Scientist: The target is a DUF3783 domain-containing protein from Anaerocolumna.

Target sequence: MKETIVLFNIPVREKRLKIGKALLPLGIAVKAADKKDYLQSIDYLAGYKDMSGIKDIYDGSELEGEMIVMAGLSGAKMETVLTALKKAGVQKTCLKAVLTDTNRFWTAPELYEELIKEYNKMNEQP

Starting nanobody (VHH), numbered sequentially along the chain: QVQLQESGGGLVQAGGSLRLSCAASGSVTPRDLMGWYRQAPGKQREFVAISTRAGILYAGSVKGRFTISRDNAKNTVYLQMNSLEPEDTAVYYCNVQDRRNDYWGQGTQVTVSA

Here is the predicted structure of the unmutated complex.
Amino acid sequence: MKETIVLFNIPVREKRLKIGKALLPLGIAVKAADKKDYLQSIDYLAGYKDMSGIKDIYDGSELEGEMIVMAGLSGAKMETVLTALKKAGVQKTCLKAVLTDTNRFWTAPELYEELIKEYNKMNEQP
Amino acid sequence: QVQLQESGGGLVQAGGSLRLSCAASGSVTPRDLMGWYRQAPGKQREFVAISTRAGILYAGSVKGRFTISRDNAKNTVYLQMNSLEPEDTAVYYCNVQDRRNDYWGQGTQVTVSA
Repeated sequence: MKETIVLFNIPVREKRLKIGKALLPLGIAVKAADKKDYLQSIDYLAGYKDMSGIKDIYDGSELEGEMIVMAGLSGAKMETVLTALKKAGVQKTCLKAVLTDTNRFWTAPELYEELIKEYNKMNEQP
Repeated sequence: QVQLQESGGGLVQAGGSLRLSCAASGSVTPRDLMGWYRQAPGKQREFVAISTRAGILYAGSVKGRFTISRDNAKNTVYLQMNSLEPEDTAVYYCNVQDRRNDYWGQGTQVTVSA
């Protein structure tokens, strides 16, 4: 899979462009997911097209916050990407996940729900 | 923990059909992903079809020929394989994914003769 970052619920165009510019020197594709496509699997949105898609249009609520999915990155390159995202203005409240064989078929709302649960558990600890 | 038992593999002529079944025991919910992968000799294991809450996904190579279905009351997933081709020859694996774990069956051999 090509090295790709998928943006969810980052509505301000200038912020998306900053992210794109920060990742361009790293050779990483940046894709902004459209809410209407939130029934698609995460890997489909990341560009894996050798599969059927879901025909229905998502009509639910937008995610409650920002989310970024990182696909196809090595561990070392992931640290560089996280630093670049921070410099581009991505806050720690933006939920971040790595695309895995476990979550590749999930939808964005499902992945977000799981990540927010983990985020809340971490912030309950002293 | 989830235990998976596959059945229905065998030898079939090109153009023929087979129906694979996979019964899951243990804690499986309708939210868990259930599906099929296959591995042909000398190739990496590849996704075939998977049932998710959002819908059913098929690999491009099987779309229109294979149909996945799921009986949540029996915790069983089926793969109806029609218009089989020799290129479909592989060991077919049942897969269940919950939020934390993948579970795999032992595999069932499907062989499609010319």

Every structure and effect discussed here is a prediction, with no measurements behind it.

What happens when the binder's CDR2 takes two mutations, leucine 57 to aspartate and tyrosine 58 to glutamate?

Colleague: The design is predicted to bind far worse. In the parent, the best design so far, Leu57 rests against the target's Met51, Ile54 and Phe105, while Tyr58 hydrogen-bonds through its backbone to target Ser52. The mutant cannot be placed reliably. A charge among those nonpolar side chains is plausibly costly, though the two mutations are not separated.

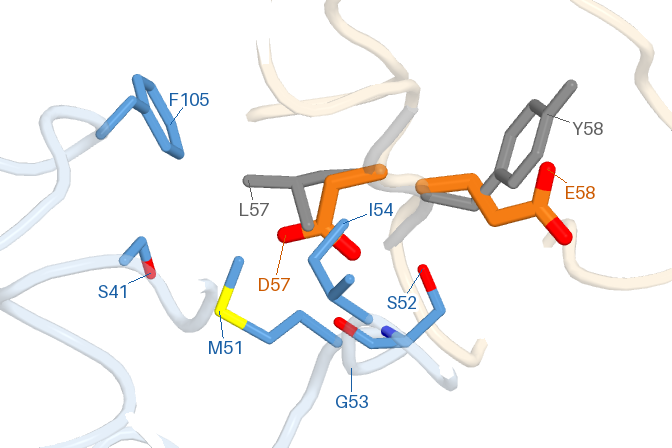
Leucine 57 to aspartate and tyrosine 58 to glutamate are laid onto the parent's pose, with old side chains gray, new ones orange, and target residues, including Met51, Ser52, Ile54 and Phe105, blue. Throughout, dashed lines are the polar contacts of just the one model drawn; a bond that most other predictions lack is treated as absent in the text.

Scientist: What about alanine 54 to proline in CDR2, with glutamine 97 to tyrosine in CDR3?

Colleague: The calculation disfavors the pair. The parent's Ala54 sits against target Leu39, and its Gln97 grazes the target's Asp101, Thr102 and Phe105. No dependable arrangement emerges for the mutant, so either mutation could be responsible.

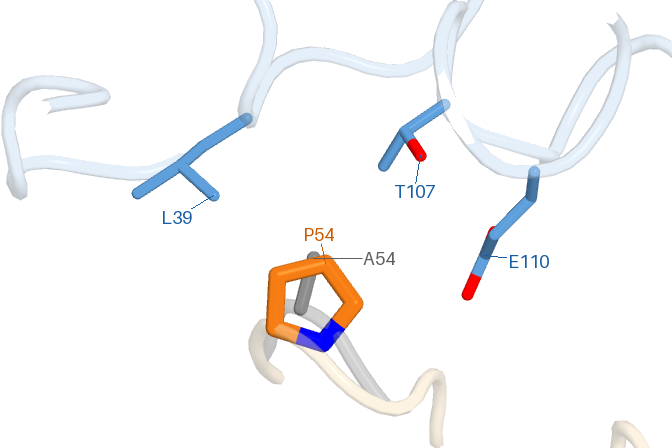
Alanine 54 to proline is shown with target Leu39, Thr107 and Glu110.

Scientist: And arginine 53 to histidine in CDR2, with arginine 99 to serine in CDR3?

Colleague: That is expected to reduce affinity sharply. Binder Arg53 only brushes target Glu110, but Arg99 lies against target Glu114 and forms a salt bridge with it. Serine has neither that reach nor that charge, which may matter, although the mutations come together and the new binding mode is uncertain.

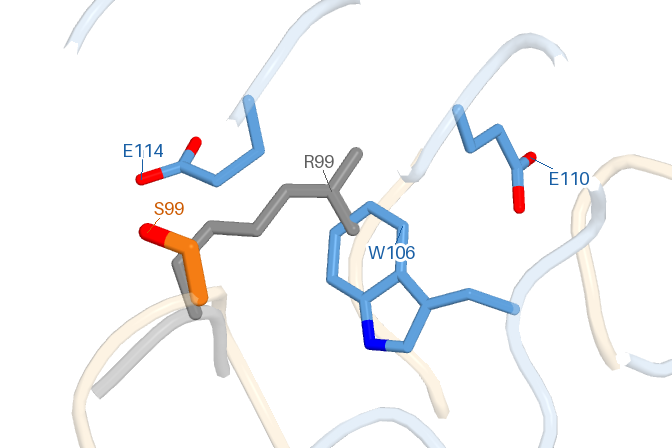
Arginine 99 to serine appears beside target Trp106, Glu110 and Glu114.

Scientist: How does isoleucine 50 to phenylalanine, in CDR2, fare?

Colleague: It is predicted to bind worse. Binder Ile50 presses against target Phe105, and with phenylalanine there the complex has no trustworthy model. Both side chains are hydrophobic, so I suspect the ring's size or shape.

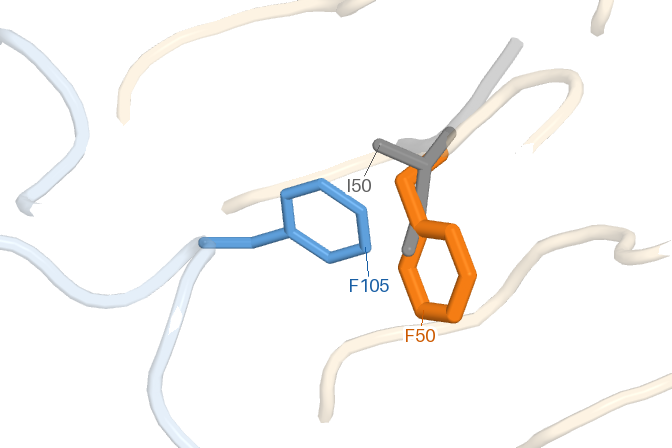
Isoleucine 50 to phenylalanine is drawn with target Phe105.

Scientist: What does leucine 33 to serine do in CDR1?

Colleague: Predicted binding is about the same, and the parent stays. Leu33 leans on target Phe105, whereas the small, polar serine finds no lasting partner. Binder Ala54 also loses its packing against target Leu39. Those contacts appear dispensable in this parent.

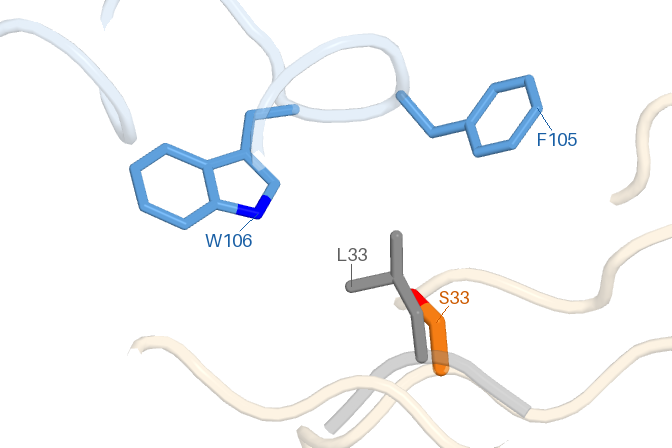
Leucine 33 to serine is shown near target Phe105 and Trp106.

Scientist: And arginine 53 to proline in CDR2?

Colleague: The calculation has no real preference, so it is not kept. Either residue just skims target Glu110, and binder Ala54 again loosens from target Leu39. The positive charge at 53 seems to contribute little.

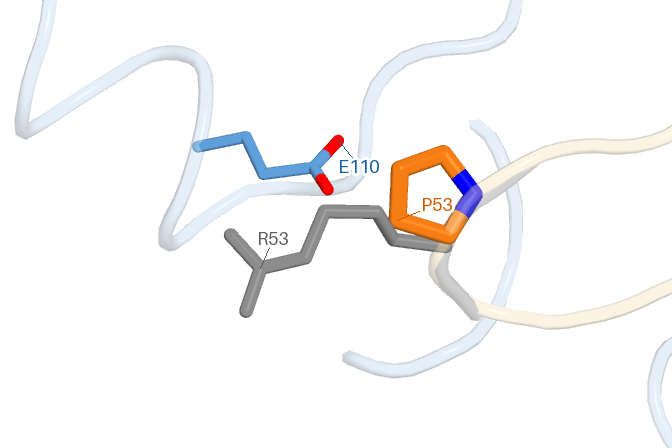
Arginine 53 to proline appears with target Glu110.

Scientist: What about tyrosine 58 to aspartate, in the same loop?

Colleague: Expected affinity is essentially unchanged, and the parent stands. Asp58 keeps the backbone hydrogen bonds to target Ser52, which may be why the ring can go. Packing is lost between binder Lys63 and target Ser52, and between binder Arg99 and target Glu114, at no evident cost. Tolerance of an acid here points toward position 57 as the trouble in the earlier acidic pair.

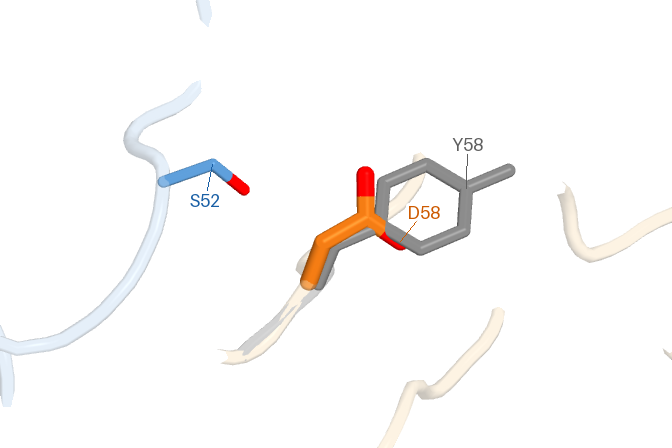
Tyrosine 58 to aspartate is drawn beside target Ser52.

Scientist: How about arginine 31 to serine in CDR1?

Colleague: This design is predicted to bind better and becomes the parent. Arg31 forms a salt bridge with target Glu113, while Ser31 makes no persistent contact, and binder Leu33 eases away from target Phe105. Those losses do not explain the gain, but they show that a modelled salt bridge is not always worth keeping.

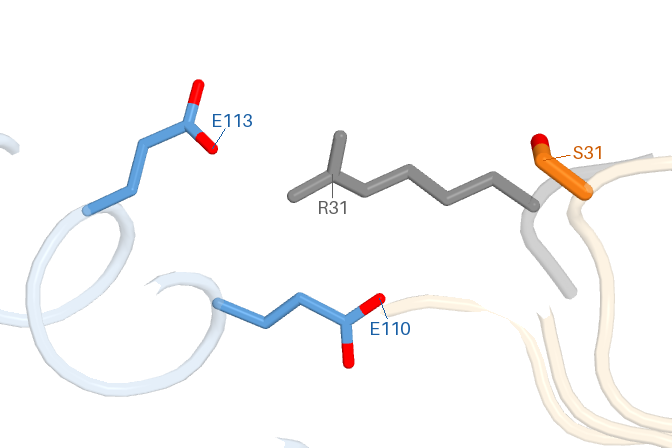
Arginine 31 to serine is shown with target Glu110 and Glu113.

Scientist: On that parent, what does glutamine 97 to leucine do in CDR3?

Colleague: It is expected to hurt badly. Gln97 lightly touches the target's Asp101, Thr102 and Phe105. Leucine settles against Phe105, as does binder Leu33, but binder Leu57 loses its hold on that ring. Perhaps the new packing displaces a more valuable contact, or the polar neighbors suit glutamine better.

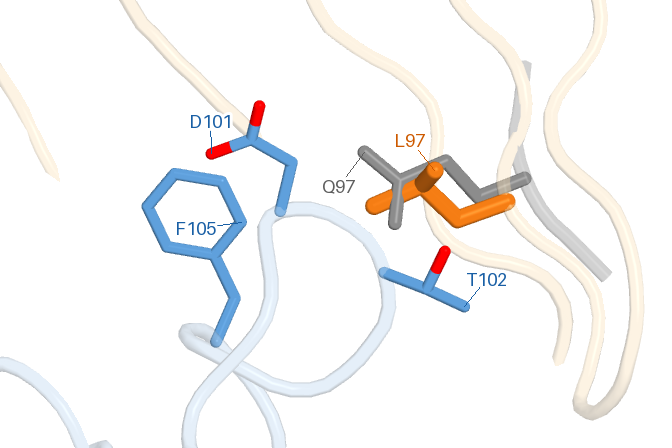
Glutamine 97 to leucine appears among target Asp101, Thr102 and Phe105.

Scientist: And leucine 33 to isoleucine in CDR1, with arginine 99 to valine in CDR3?

Colleague: The pair is strongly disfavored by the calculation. The parent's Leu33 only grazes target Phe105 and Trp106, while its Arg99 lies on Trp106 and pairs with the charge of target Glu114. The mutant has no reliable placement. Valine cannot make that salt bridge, a likely cost, though isoleucine may share the blame.

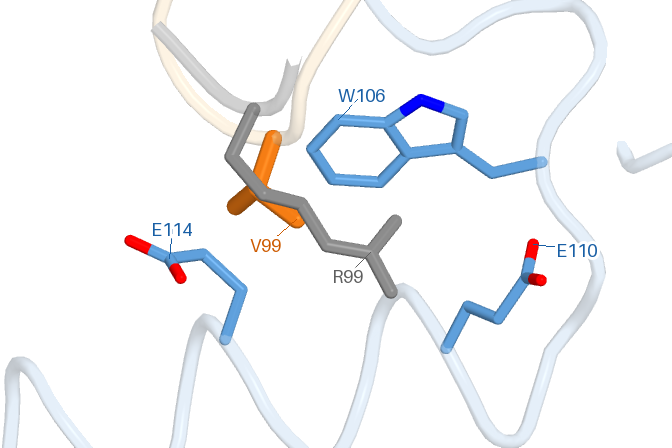
Arginine 99 to valine is drawn with target Trp106, Glu110 and Glu114.

Scientist: What about alanine 54 to proline in CDR2, with aspartate 102 to serine in CDR3?

Colleague: Together they are expected to enhance affinity, and both carry forward. Where Ala54 barely reaches the target's Leu39, Ile54 and Thr107, proline nestles against them all. Binder Arg99 also gains packing against target Glu110. Binder position 102 has no stable contact before or after. Proline's ring may fill space and stiffen the loop, while removing an acid may help near an acidic surface, so neither gets sole credit.

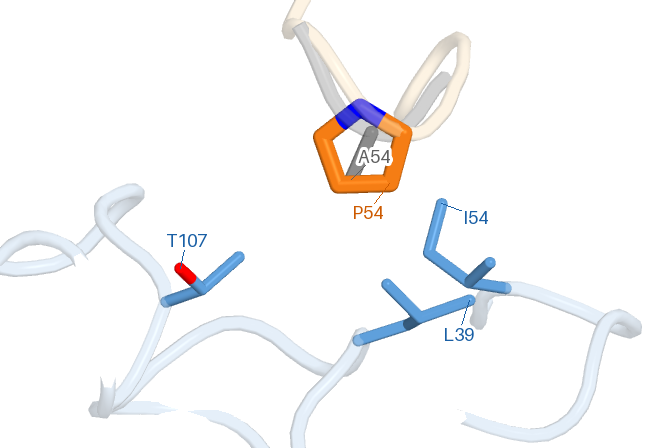
Alanine 54 to proline is shown with target Leu39, Ile54 and Thr107.

Scientist: How does isoleucine 50 to phenylalanine fare in this parent's CDR2?

Colleague: Again it is predicted to bind worse. Phe50 meets target Phe105 as isoleucine does, and new contacts appear: binder Leu33 packs against Phe105, binder Tyr37 hydrogen-bonds to target Arg104, and binder Gln97 to the backbone of target Asp101. The added contacts do not account for the decline; the larger ring may simply fit less comfortably.

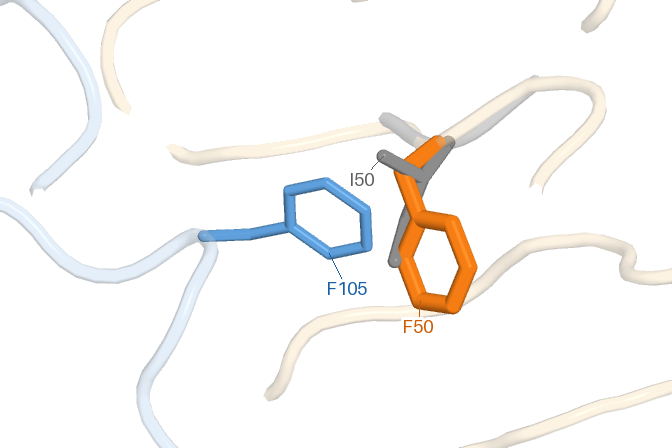
Isoleucine 50 to phenylalanine appears beside target Phe105.

Scientist: And leucine 33 to asparagine in CDR1?

Colleague: That is expected to hurt. Both side chains make only glancing contact with target Phe105 and Trp106, so the cause is unclear. Serine is tolerated here in the starting design, which argues against a blanket rule about polarity.

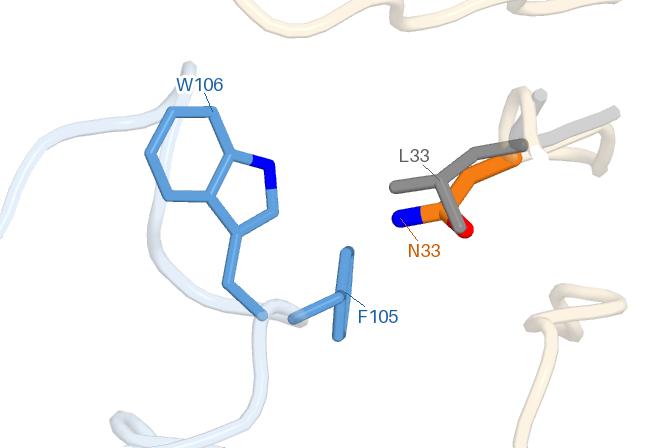
Leucine 33 to asparagine is drawn near target Phe105 and Trp106.

Scientist: What comes of glycine 55 to aspartate with leucine 57 to glutamate, both in CDR2?

Colleague: A large reduction in affinity is expected. The parent's Gly55 brushes target Ile54, and its Leu57 fits against target Met51, Ile54 and Phe105. How the mutant would sit is unresolved. As with the earlier acidic pair, carboxylates probably suit this greasy patch poorly, though losing glycine's flexibility could also count.

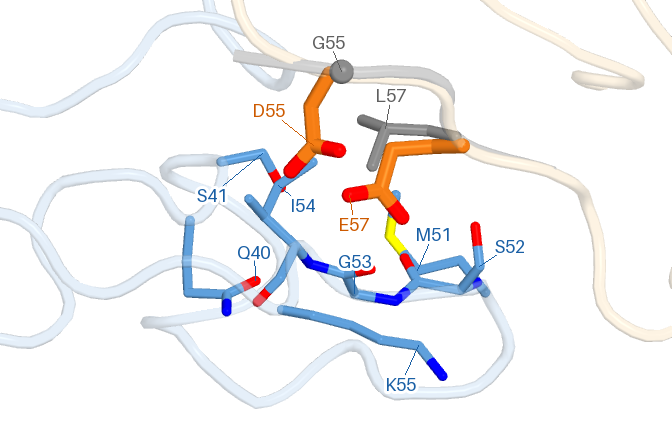
Glycine 55 to aspartate and leucine 57 to glutamate are laid onto the parent's pose, near target residues including Met51, Ser52 and Ile54.

Scientist: How about tyrosine 58 to lysine in CDR2?

Colleague: It is predicted to bind far worse. Tyr58 makes the backbone hydrogen bonds to target Ser52, and the lysine design finds no convincing position. Since aspartate is tolerated in the starting design, losing the ring seems an insufficient reason. The charge or length of lysine may be at fault, but the contacts cannot say.

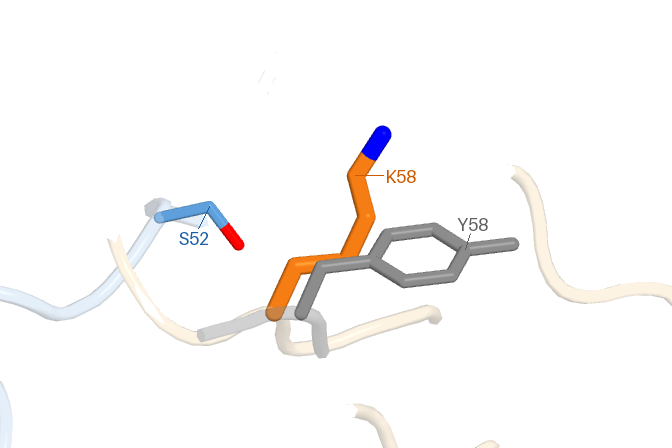
Tyrosine 58 to lysine is shown beside target Ser52.

Scientist: And proline 54 to asparagine, in the same loop?

Colleague: The calculation strongly disfavors it. Pro54 lies against the target's Leu39, Ile54 and Thr107, while asparagine keeps only Leu39. This single mutation suggests that a compact, nonpolar ring suits the spot much better than a flexible, polar amide.

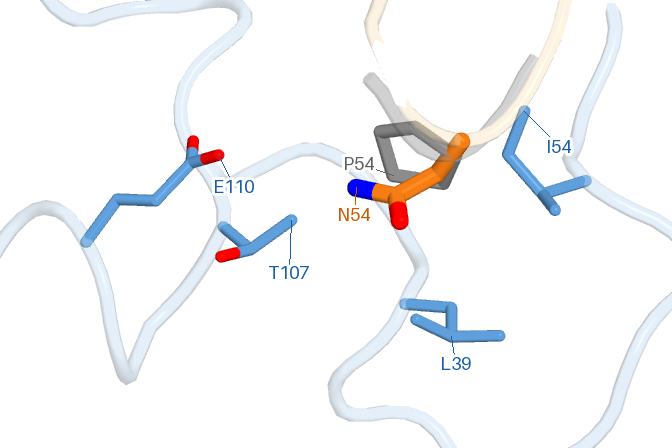
Proline 54 to asparagine appears with target Leu39, Ile54, Thr107 and Glu110.

Scientist: What does arginine 99 to alanine do in CDR3?

Colleague: It is expected to reduce affinity. Arg99 stretches across the target's Trp106, Glu110 and Glu114, whereas alanine reaches only Glu114. Binder Leu33 gains packing against target Phe105 and Trp106 without making up the difference. With position 99 changed alone, the case for a long, positive side chain beside those glutamates is firmer.

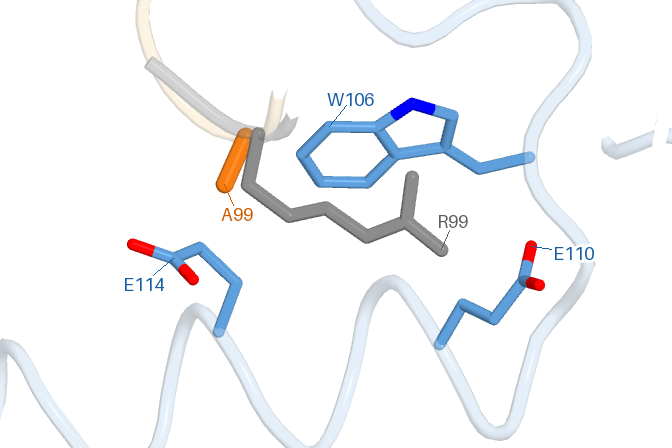
Arginine 99 to alanine is drawn with target Trp106, Glu110 and Glu114.

Scientist: What about leucine 57 to isoleucine in CDR2?

Colleague: It is favored by the calculation and becomes the parent. Ile57 stays against target Met51 and Phe105 but gives up target Ile54, while the binder's framework Phe47 gains packing against target Arg104. Isoleucine is still hydrophobic but branches closer to the backbone, which may let the surfaces settle together better.

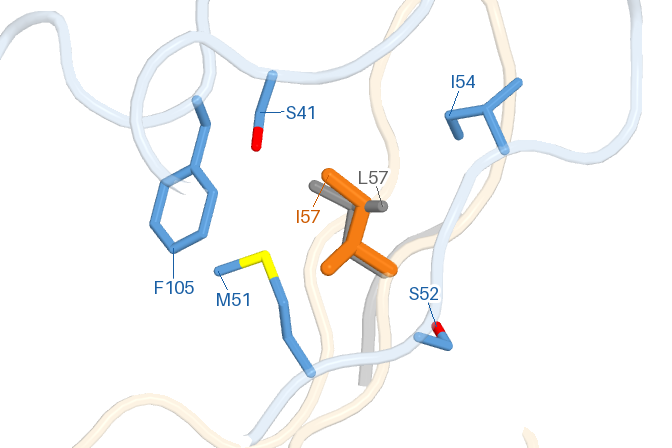
Leucine 57 to isoleucine is shown with target Ser41, Met51, Ser52, Ile54 and Phe105.

Scientist: And isoleucine 50 to phenylalanine in CDR2, with glutamine 97 to leucine in CDR3?

Colleague: This design is predicted to bind far worse. The parent's Ile50 rests on target Phe105, and its Gln97 skims target Asp101 and Thr102; the mutant yields no dependable complex. Each mutation is disfavored alone in an earlier parent, and combining them brings no rescue.

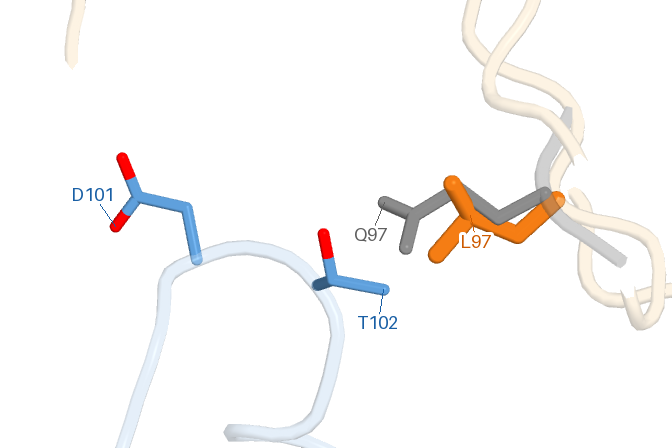
Glutamine 97 to leucine is laid onto the parent's pose beside target Asp101 and Thr102.

Scientist: Which design is best overall?

Colleague: The one combining arginine 31 to serine, alanine 54 to proline, leucine 57 to isoleucine and aspartate 102 to serine. It is predicted to bind far better than the start, and its interface is modelled with confidence.

Final sequence: QVQLQESGGGLVQAGGSLRLSCAASGSVTPSDLMGWYRQAPGKQREFVAISTRPGIIYAGSVKGRFTISRDNAKNTVYLQMNSLEPEDTAVYYCNVQDRRNSYWGQGTQVTVSA

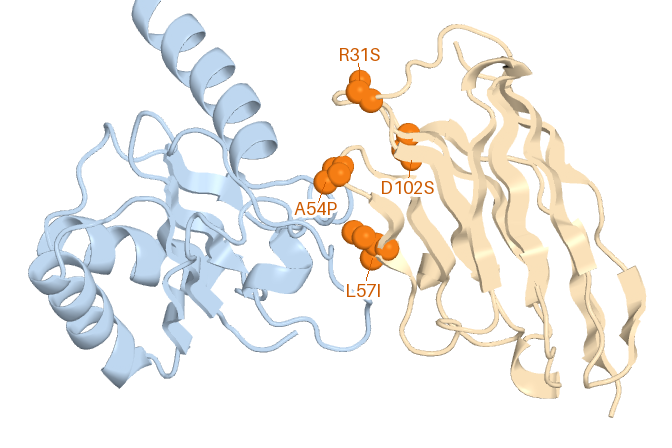
The whole final complex shows the target in pale blue and the binder in pale orange, with side chains that differ from the start as orange spheres.

Scientist: So what does this target want from a binder?

Colleague: The predictions favor a closely fitted hydrophobic center around target Met51 and Phe105. Binder Phe47 and Ile57 meet both, Ile50 meets Phe105, and Phe47 also reaches target Tyr48 and Arg104. Nearby, they favor proline at binder position 54, against target Leu39 and Thr107.

Backbone hydrogen bonds join binder Tyr58 to target Ser52 and binder Gly60 to target Asp50, with binder Lys63 resting on Ser52. In CDR3, the favored residue at 99 is arginine, long enough to lie on target Trp106 and form salt bridges with target Glu110 and Glu114. Serine is preferred to arginine at binder position 31, while the serine at 102 is supported only as part of a pair.

On the binder, the predictions argue against acidic pairs involving 57, phenylalanine at 50, asparagine at 33 or 54, lysine at 58, leucine at 97 and short side chains at 99. Extra contact with target Phe105 is not enough: they favor keeping the packing at 57 and refining its shape.